Student: A phenylalanine sits on a strand of this target, with glutamates close by. The target is a DUF1491 domain-containing protein from Hyphomonadaceae: MPTQIWVEALIRRAQLAGAAGFVVHAGDAARGDVVIKVADLSGGARVYVPRTGMDGCRRFAALDAQGVGPDEASADDYFNRARQRDADVWLVEIEDPQGRHFLTEPVEP

The starting design is a 94-residue minibinder: SLENLSEEELLEAVMEILDLSEEEAEKVAEIAKEFYSALAKAKSEENKEIVRKNFVKIREILVKAAKEKPPEIMQKGLGILRQIRFKVRNILNQ

A model of the two together, with the target as the first chain:
Amino acid sequence: MPTQIWVEALIRRAQLAGAAGFVVHAGDAARGDVVIKVADLSGGARVYVPRTGMDGCRRFAALDAQGVGPDEASADDYFNRARQRDADVWLVEIEDPQGRHFLTEPVEP
Amino acid sequence: SLENLSEEELLEAVMEILDLSEEEAEKVAEIAKEFYSALAKAKSEENKEIVRKNFVKIREILVKAAKEKPPEIMQKGLGILRQIRFKVRNILNQ
């Protein structure tokens, strides 16, 4: 699935649930990597990045253990660094008071 | 540009873009009175919480209205709400 289509589907799922999604930076439409920020509208945020599972299938991991979050400023700092390192990256923000990410891939425990 | 608008101007803009019913607009206006009053006094954690709670209430009404609009209008309305959130965040973090 092209990255642009995957991002559009994520944002649509968020919208259907009463959340909002935004493309903060558009990357390479076909093969761009993705970084997902979820802002909870109470000053908190989490960042999710893709991982390759042992089965070769895509998973996501929250970056809590790397000190990204729980404050929104640290998540924004990560977004800026990711953009600087990879012009092809997609930076996507979900806004949801419940802090839901709407990812359909497994999220690491 | 929208970046130069106040929170109040942005709220008026999103309500206009989403073409709210009179009932929806009245509901937002009532919550907005409390929201702006608390925002002006947002040094205490109590008032900051009142601001956050009322913003979520306003957002709930506007997101519901936005879902009934064409995709371009919906996304524009949600974008203006995001701008309001950023302005509020900056005020609350001072």

How do the two meet?

Tutor: The binder's helix 4 lies across that phenylalanine, Phe22, and brings Arg82, Arg85 and Arg89 to the target's acidic Glu72, Asp76, Glu93 and Glu95. Helix 3 reaches the target's loops around Gly18 and Leu41. Every structure and outcome here is computed, with nothing measured in a lab.

Student: With that design as the baseline, is F86A an improvement or a regression?

Tutor: A large predicted regression. The binder's Phe86, on helix 4, only grazes the target's Glu93, yet with alanine the binder cannot be placed reliably. So faint a contact doesn't explain the loss; the ring may support the binder's own structure.

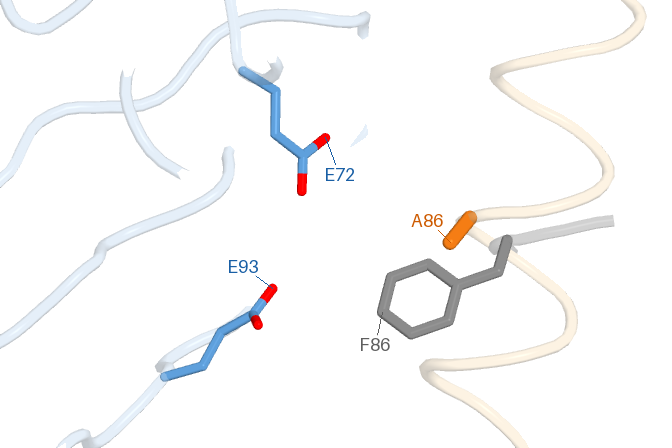
F86A beside the target's Glu72 and Glu93, with the old side chain gray, the new one orange and target residues blue. Each close-up shows one of several predicted models, with close polar atoms joined by dashes; the text goes by what most predictions agree on, which may be fewer bonds.

Student: My colleague thinks G79V binds more poorly than the baseline. Is that true?

Tutor: Yes, the prediction agrees. Gly79 on helix 4 just brushes the target's Phe22. Valine rests against that ring, but the binder's Val63 and Lys67 lose their contacts, suggesting that added bulk here displaces helix 3.

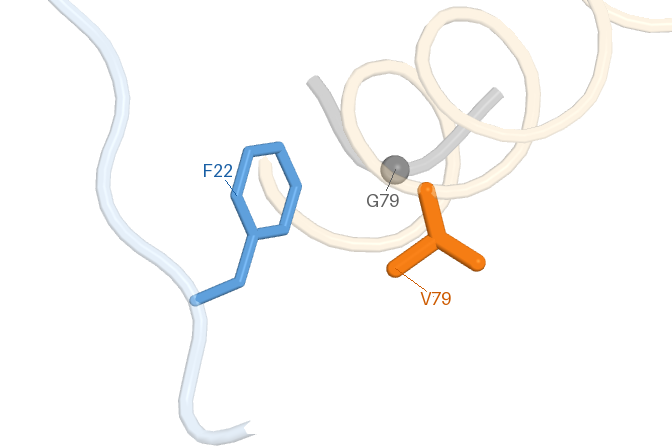
G79V beside the target's Phe22.

Student: Judge V63Y: does binding drop?

Tutor: Yes, predicted binding drops. Val63 on helix 3 sits against the target's Gly18. Tyrosine contacts both Gly18 and Ala19 and hydrogen-bonds to their backbone, but the binder's Arg59 and Lys67 lose their own hydrogen bonds. Accommodating the ring apparently costs more than it returns.

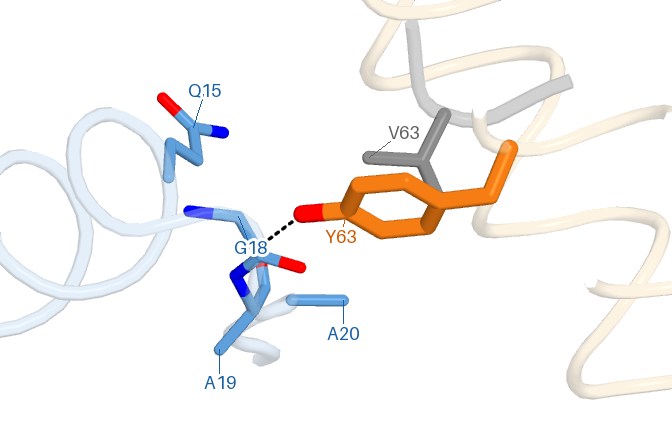
V63Y with the target's Gln15, Gly18, Ala19 and Ala20.

Student: What does Q75K do to the strength of the complex?

Tutor: It is predicted to weaken it. Gln75 on helix 4 hydrogen-bonds to the target's Gln15 and the backbone of Gly21, while lysine finds no lasting partner. An amide both donates and accepts hydrogen bonds, which probably suits this spot better than lysine, a donor only.

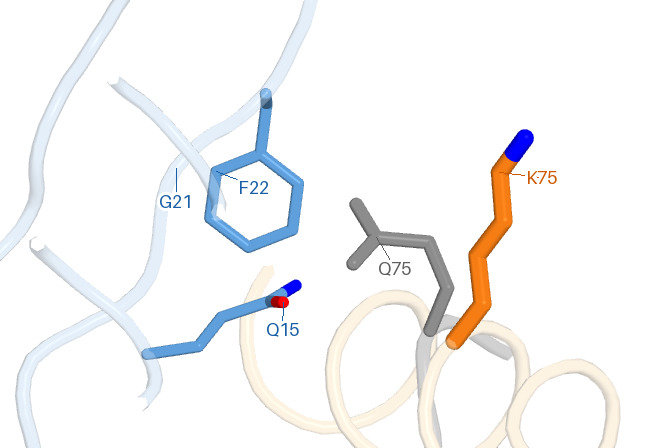
Q75K with the target's Gln15, Gly21 and Phe22.

Student: Is R82L a step forward or back?

Tutor: A long step back, as modelled. Arg82 on helix 4 lies against the target's Phe22 and Glu95 and forms a salt bridge with Glu93. The leucine variant has no dependable bound arrangement, so a hydrophobic chain alone seems insufficient.

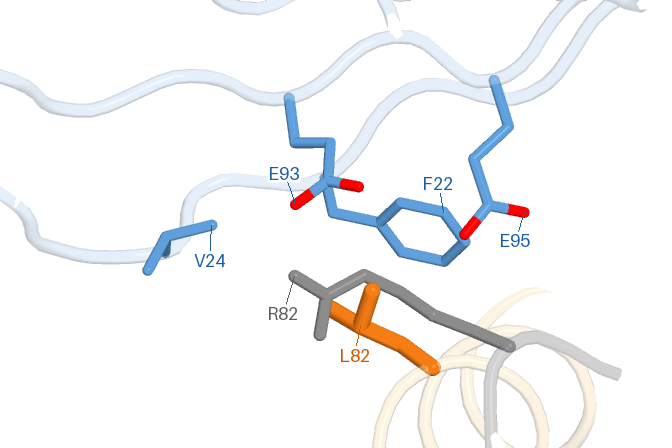
R82L with the target's Phe22, Val24, Glu93 and Glu95.

Student: Is R59I a poorer binder, as my colleague suspects?

Tutor: Yes, far poorer in the prediction. Arg59 on helix 3 touches the target's Leu41 and hydrogen-bonds to the backbone of Glu95. With isoleucine, the binder's placement becomes uncertain. Plausibly this shorter, branched residue lacks the reach and the hydrogen-bond donor that the position uses.

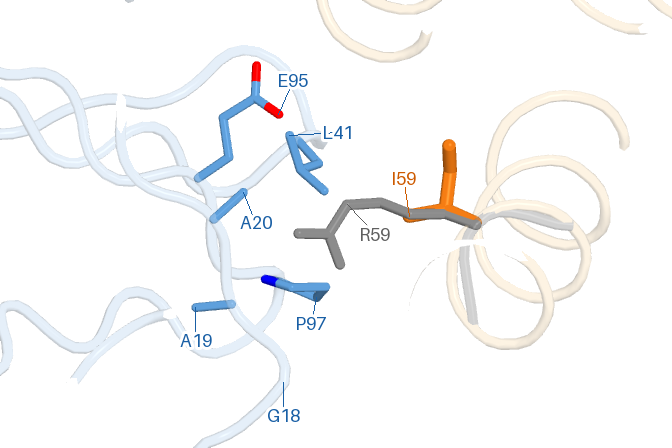
R59I laid onto the baseline's pose, with the target's Ala19, Leu41, Glu95 and Pro97.

Student: Does binding fall with K67E?

Tutor: Yes, it is expected to fall. Lys67 on helix 3 donates a hydrogen bond to the backbone of the target's Leu16. Glutamate cannot do that and merely skims Gln15 and Gly18, which likely accounts for the loss.

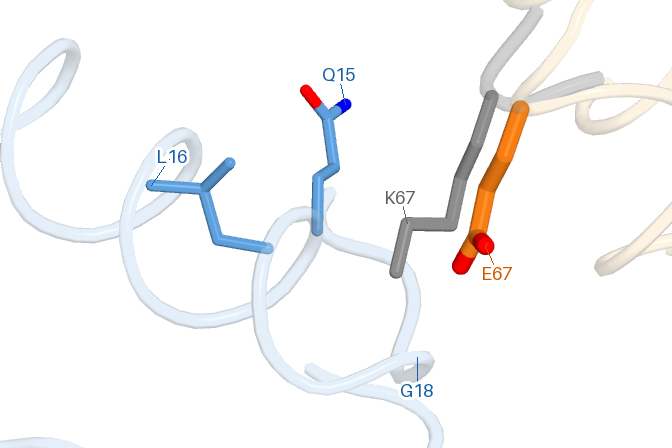
K67E with the target's Gln15, Leu16 and Gly18.

Student: How does L62V affect the complex?

Tutor: It strengthens it in the prediction, and this variant becomes the baseline. Neither leucine nor valine at this helix 3 position keeps a contact with the target, so contacts don't explain the gain. The smaller side chain might change how the binder's helices settle together.

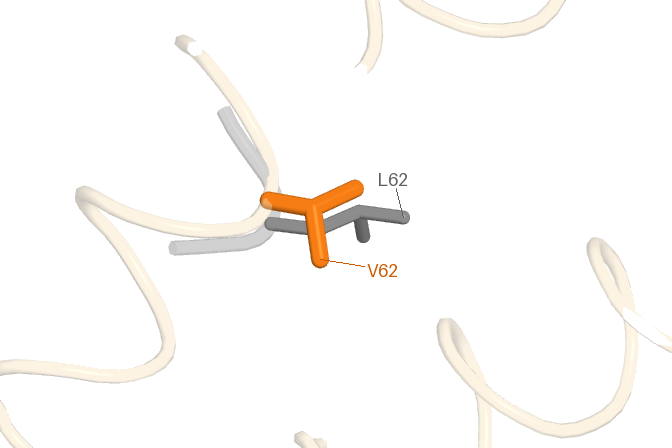
L62V, with no target residue near enough to be drawn.

Student: Against that baseline, is R52Q an improvement or a regression?

Tutor: A predicted regression. Arg52 on helix 3 leans on the target's Ser42, which glutamine hardly reaches. The binder's Val56 also loses its contact with the target's Pro97. Arginine's length may help keep this stretch of helix seated.

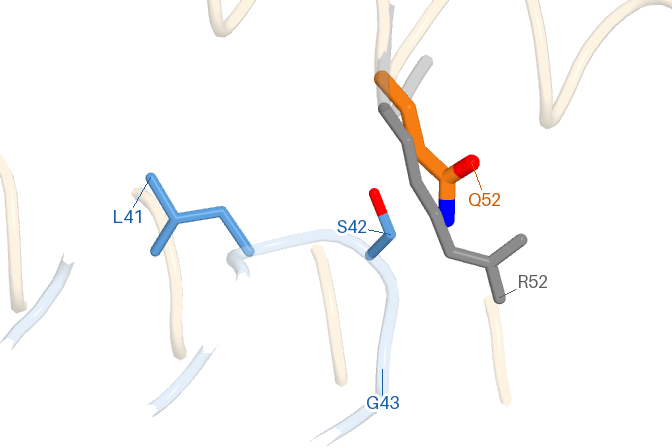
R52Q with the target's Leu41, Ser42 and Gly43.

Student: My colleague expects weaker binding from M74R. Do you agree?

Tutor: Yes, computed binding is weaker. Met74 on helix 4 nestles against the target's Gln15. Arginine makes only a glancing contact there, and the binder's Leu78 parts from the target's Ala20. An uncharged, flexible chain seems to fit better.

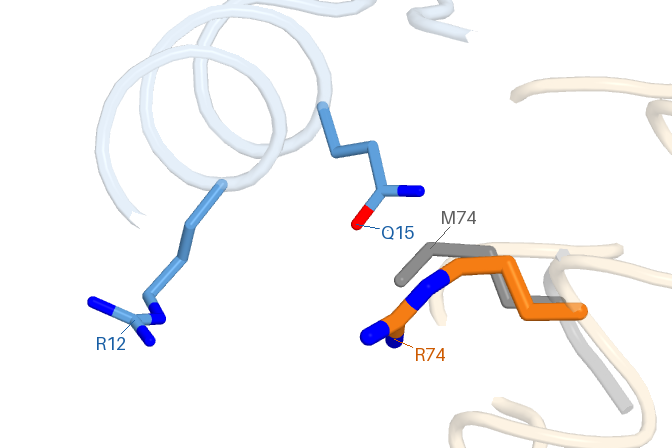
M74R with the target's Arg12 and Gln15.

Student: Judge R59W: does binding drop?

Tutor: No, predicted binding climbs, and the substitution joins L62V in the baseline. Where arginine met the target's Leu41 and the backbone of Glu95, tryptophan spreads over Ala19, Leu41, Glu95 and Pro97 and hydrogen-bonds to Glu95. Some contacts go: the binder's Val63 leaves the target's Gly18, its Leu78 leaves Ala20, and its Arg82 loses a salt bridge to Glu95. The broad ring apparently outweighs these losses. Like arginine, and unlike isoleucine, it offers both reach and a donor.

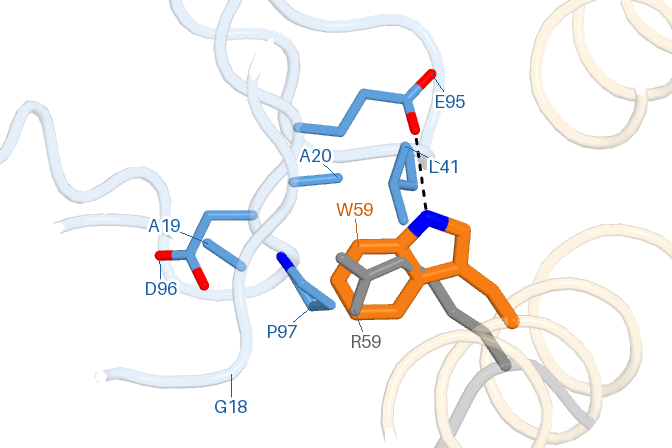
R59W with the target's Ala19, Leu41, Glu95 and Pro97.

Student: What does R85Y do to the strength of the complex?

Tutor: It weakens the modelled complex. Arg85 on helix 4 forms salt bridges with the target's Glu72, Glu93 and Glu95 and touches Leu41, though it lies near the like-charged Lys37. Tyrosine still touches Leu41, and it contacts and hydrogen-bonds to Glu72, but it is neutral. The binder's Arg82 gains a bridge to Glu95, while its Trp59 loses the hydrogen bond there. The missing charge is the likely cost.

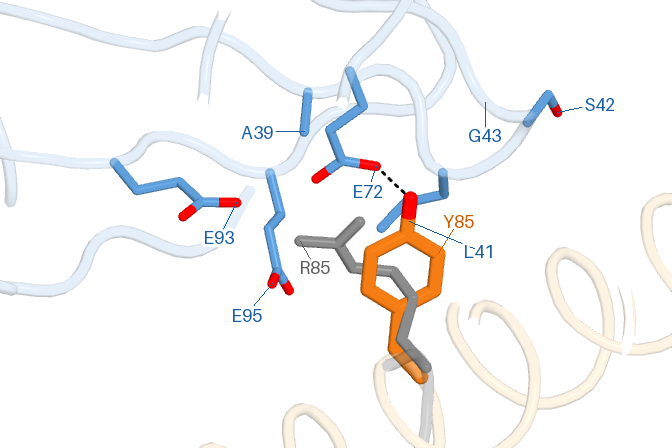
R85Y with the target's Leu41, Glu72, Glu93 and Glu95.

Student: Is F86N a gain or a loss?

Tutor: A predicted loss. The binder's Phe86 lightly brushes the target's Glu72 and Glu93, whereas asparagine holds no contact, although the binder's Arg82 picks up a salt bridge to Glu95. As with alanine, the contacts say little, and a structural role for the ring remains a guess.

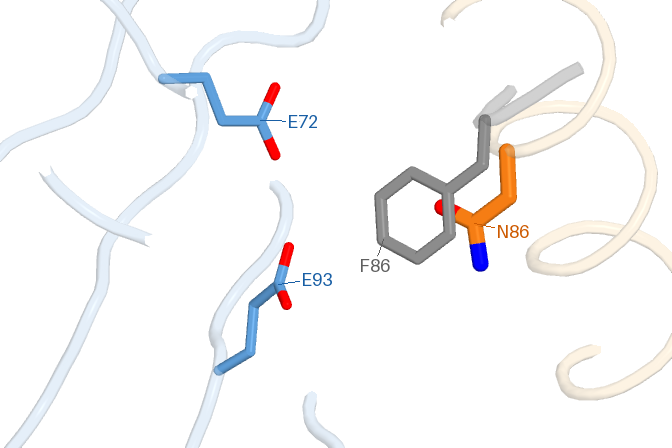
F86N with the target's Glu72 and Glu93.

Student: Is it true, as my colleague thinks, that E60P binds more poorly?

Tutor: Yes, much more poorly by prediction. Glu60 on helix 3 only just meets the target's Pro97, and proline has no stable contact. The binder's Val56 also leaves Pro97, and its Trp59 and Lys67 lose their hydrogen bonds. Proline lacks the backbone NH that a helix needs, so it probably distorts the segment carrying these residues.

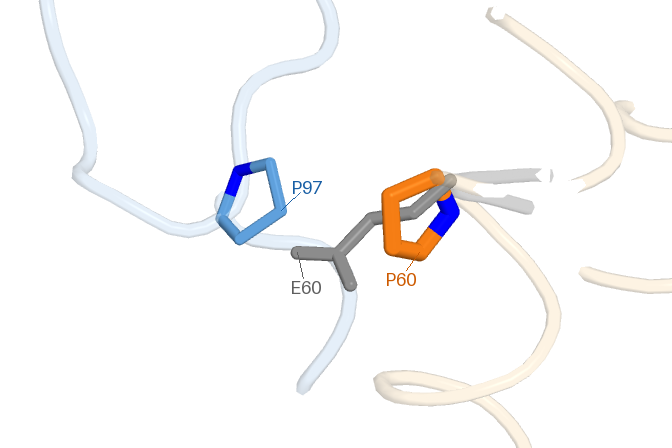
E60P beside the target's Pro97.

Student: Does binding drop with L78M?

Tutor: No, predicted binding holds steady, and the baseline keeps leucine. Leu78 on helix 4 rests on the target's Phe22, and methionine reaches Ala20 as well. The binder's Val56 gains contact with the target's Leu41, and its Val63 with Gly18 and Ala19, while its Arg85 sits less snugly against Glu95. More contacts need not mean a better design.

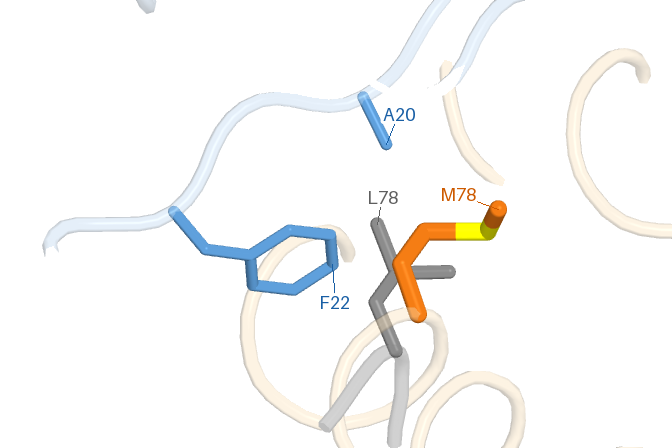
L78M with the target's Ala20 and Phe22.

Student: How does R85E change the complex?

Tutor: It is predicted to weaken it greatly, and no trustworthy bound arrangement emerges. The substitution puts a negative charge where the binder's arginine paired with the target's Glu72, Glu93 and Glu95, presumably turning attraction into repulsion.

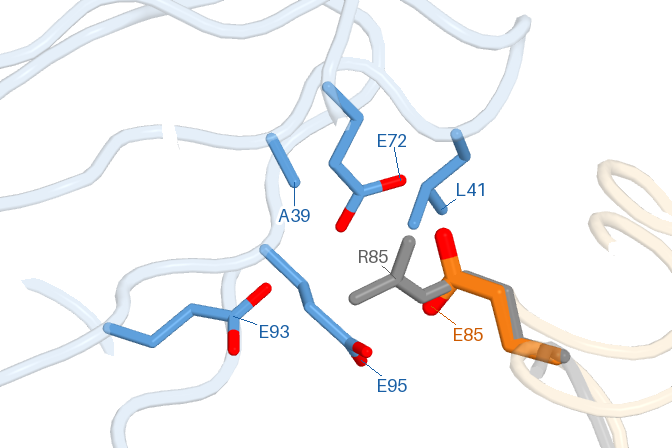
R85E laid onto the baseline's pose, with the target's Leu41, Glu72, Glu93 and Glu95.

Student: Is R85M an improvement or a regression?

Tutor: A large computed regression. Methionine still lies against the target's Glu95, but arginine's salt bridges and Leu41 contact are gone. The binder's Trp59 and Lys67 lose their hydrogen bonds, even as its Arg82 gains a bridge to Glu95. Length without a polar tip seems inadequate here.

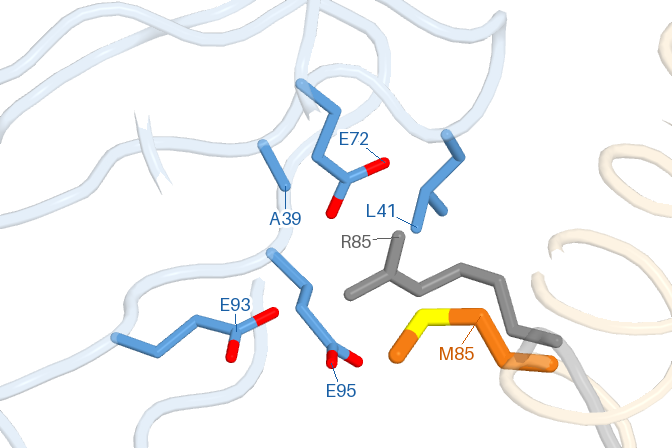
R85M with the target's Leu41, Glu72, Glu93 and Glu95.

Student: My colleague thinks R82K binds less well than the baseline. What is your opinion?

Tutor: The prediction agrees, by a wide margin. Lysine keeps arginine's contact with the target's Phe22 and its salt bridge to Glu93, so local contacts don't explain the drop. Farther off, the binder's Lys67 and Met74 lose the target's Leu16 and Gln15, and its Arg89 is no longer near Lys37. Perhaps arginine's flat, longer-reaching head positions the binder in a way that neither lysine nor leucine can.

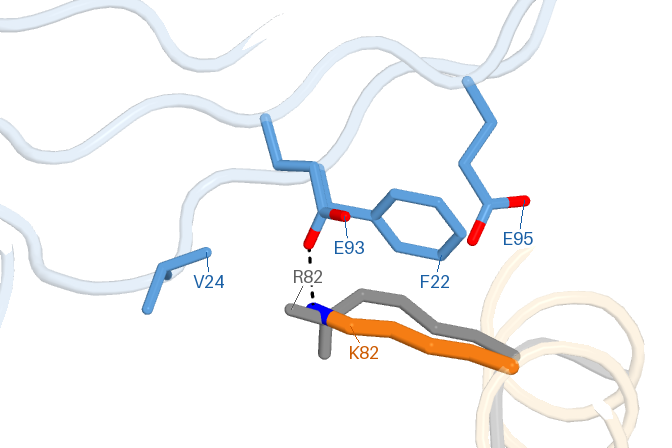
R82K with the target's Phe22, Val24, Glu93 and Glu95.

Student: Judge R85A: does binding drop?

Tutor: Yes, predicted binding drops steeply, leaving the binder without a well-defined placement. Alanine has neither the reach nor the charge to engage the target's glutamates. Among the replacements at this position, tyrosine loses least, possibly because it retains a polar link to Glu72 and contact with Leu41.

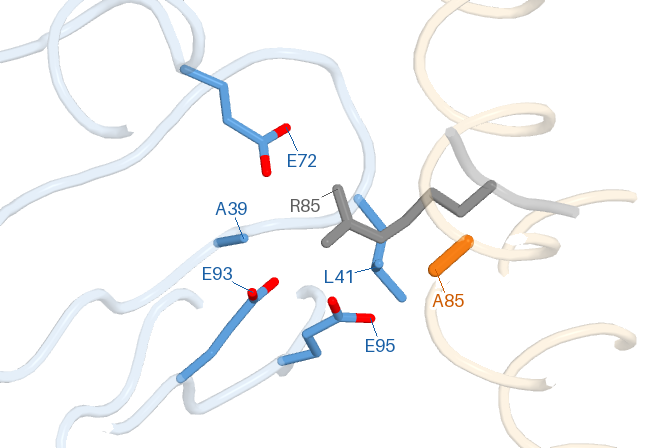
R85A with the target's Leu41, Glu72, Glu93 and Glu95.

Student: Which design comes out best overall?

Tutor: The one carrying L62V and R59W. It is predicted to bind far better than the starting design, and its interface is modelled with confidence: SLENLSEEELLEAVMEILDLSEEEAEKVAEIAKEFYSALAKAKSEENKEIVRKNFVKIWEIVVKAAKEKPPEIMQKGLGILRQIRFKVRNILNQ

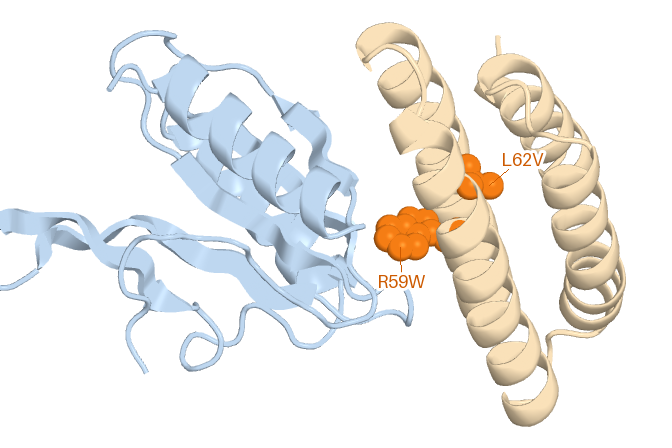
The whole final complex, with the target pale blue, the binder pale orange, and the side chains from R59W and L62V as orange spheres.

Student: So what does this target want from a binder?

Tutor: The predictions favor arginines on helix 4 facing the acidic patch. The binder's Arg85 engages the target's Glu72, Glu93 and Glu95, and its Arg82 spans Phe22 and Glu93, where even lysine falls far short. The binder's Arg89 pairs with Glu72 and Asp76, though no variant tests it.

On helix 3, they favor a large side chain with a hydrogen-bond donor at position 59, with tryptophan the best of those tried, and valine over leucine at 62 for reasons the contacts leave open. Supporting binder positions prefer a long chain at 52, a donor such as lysine at 67, methionine at 74 and an amide at 75. Either leucine or methionine serves at 78.

They argue against removing or reversing the charge at binder positions 82 and 85, adding bulk at 63 or 79, putting proline at 60 within helix 3, and trading Phe86 for a smaller residue, however little of the target it appears to touch.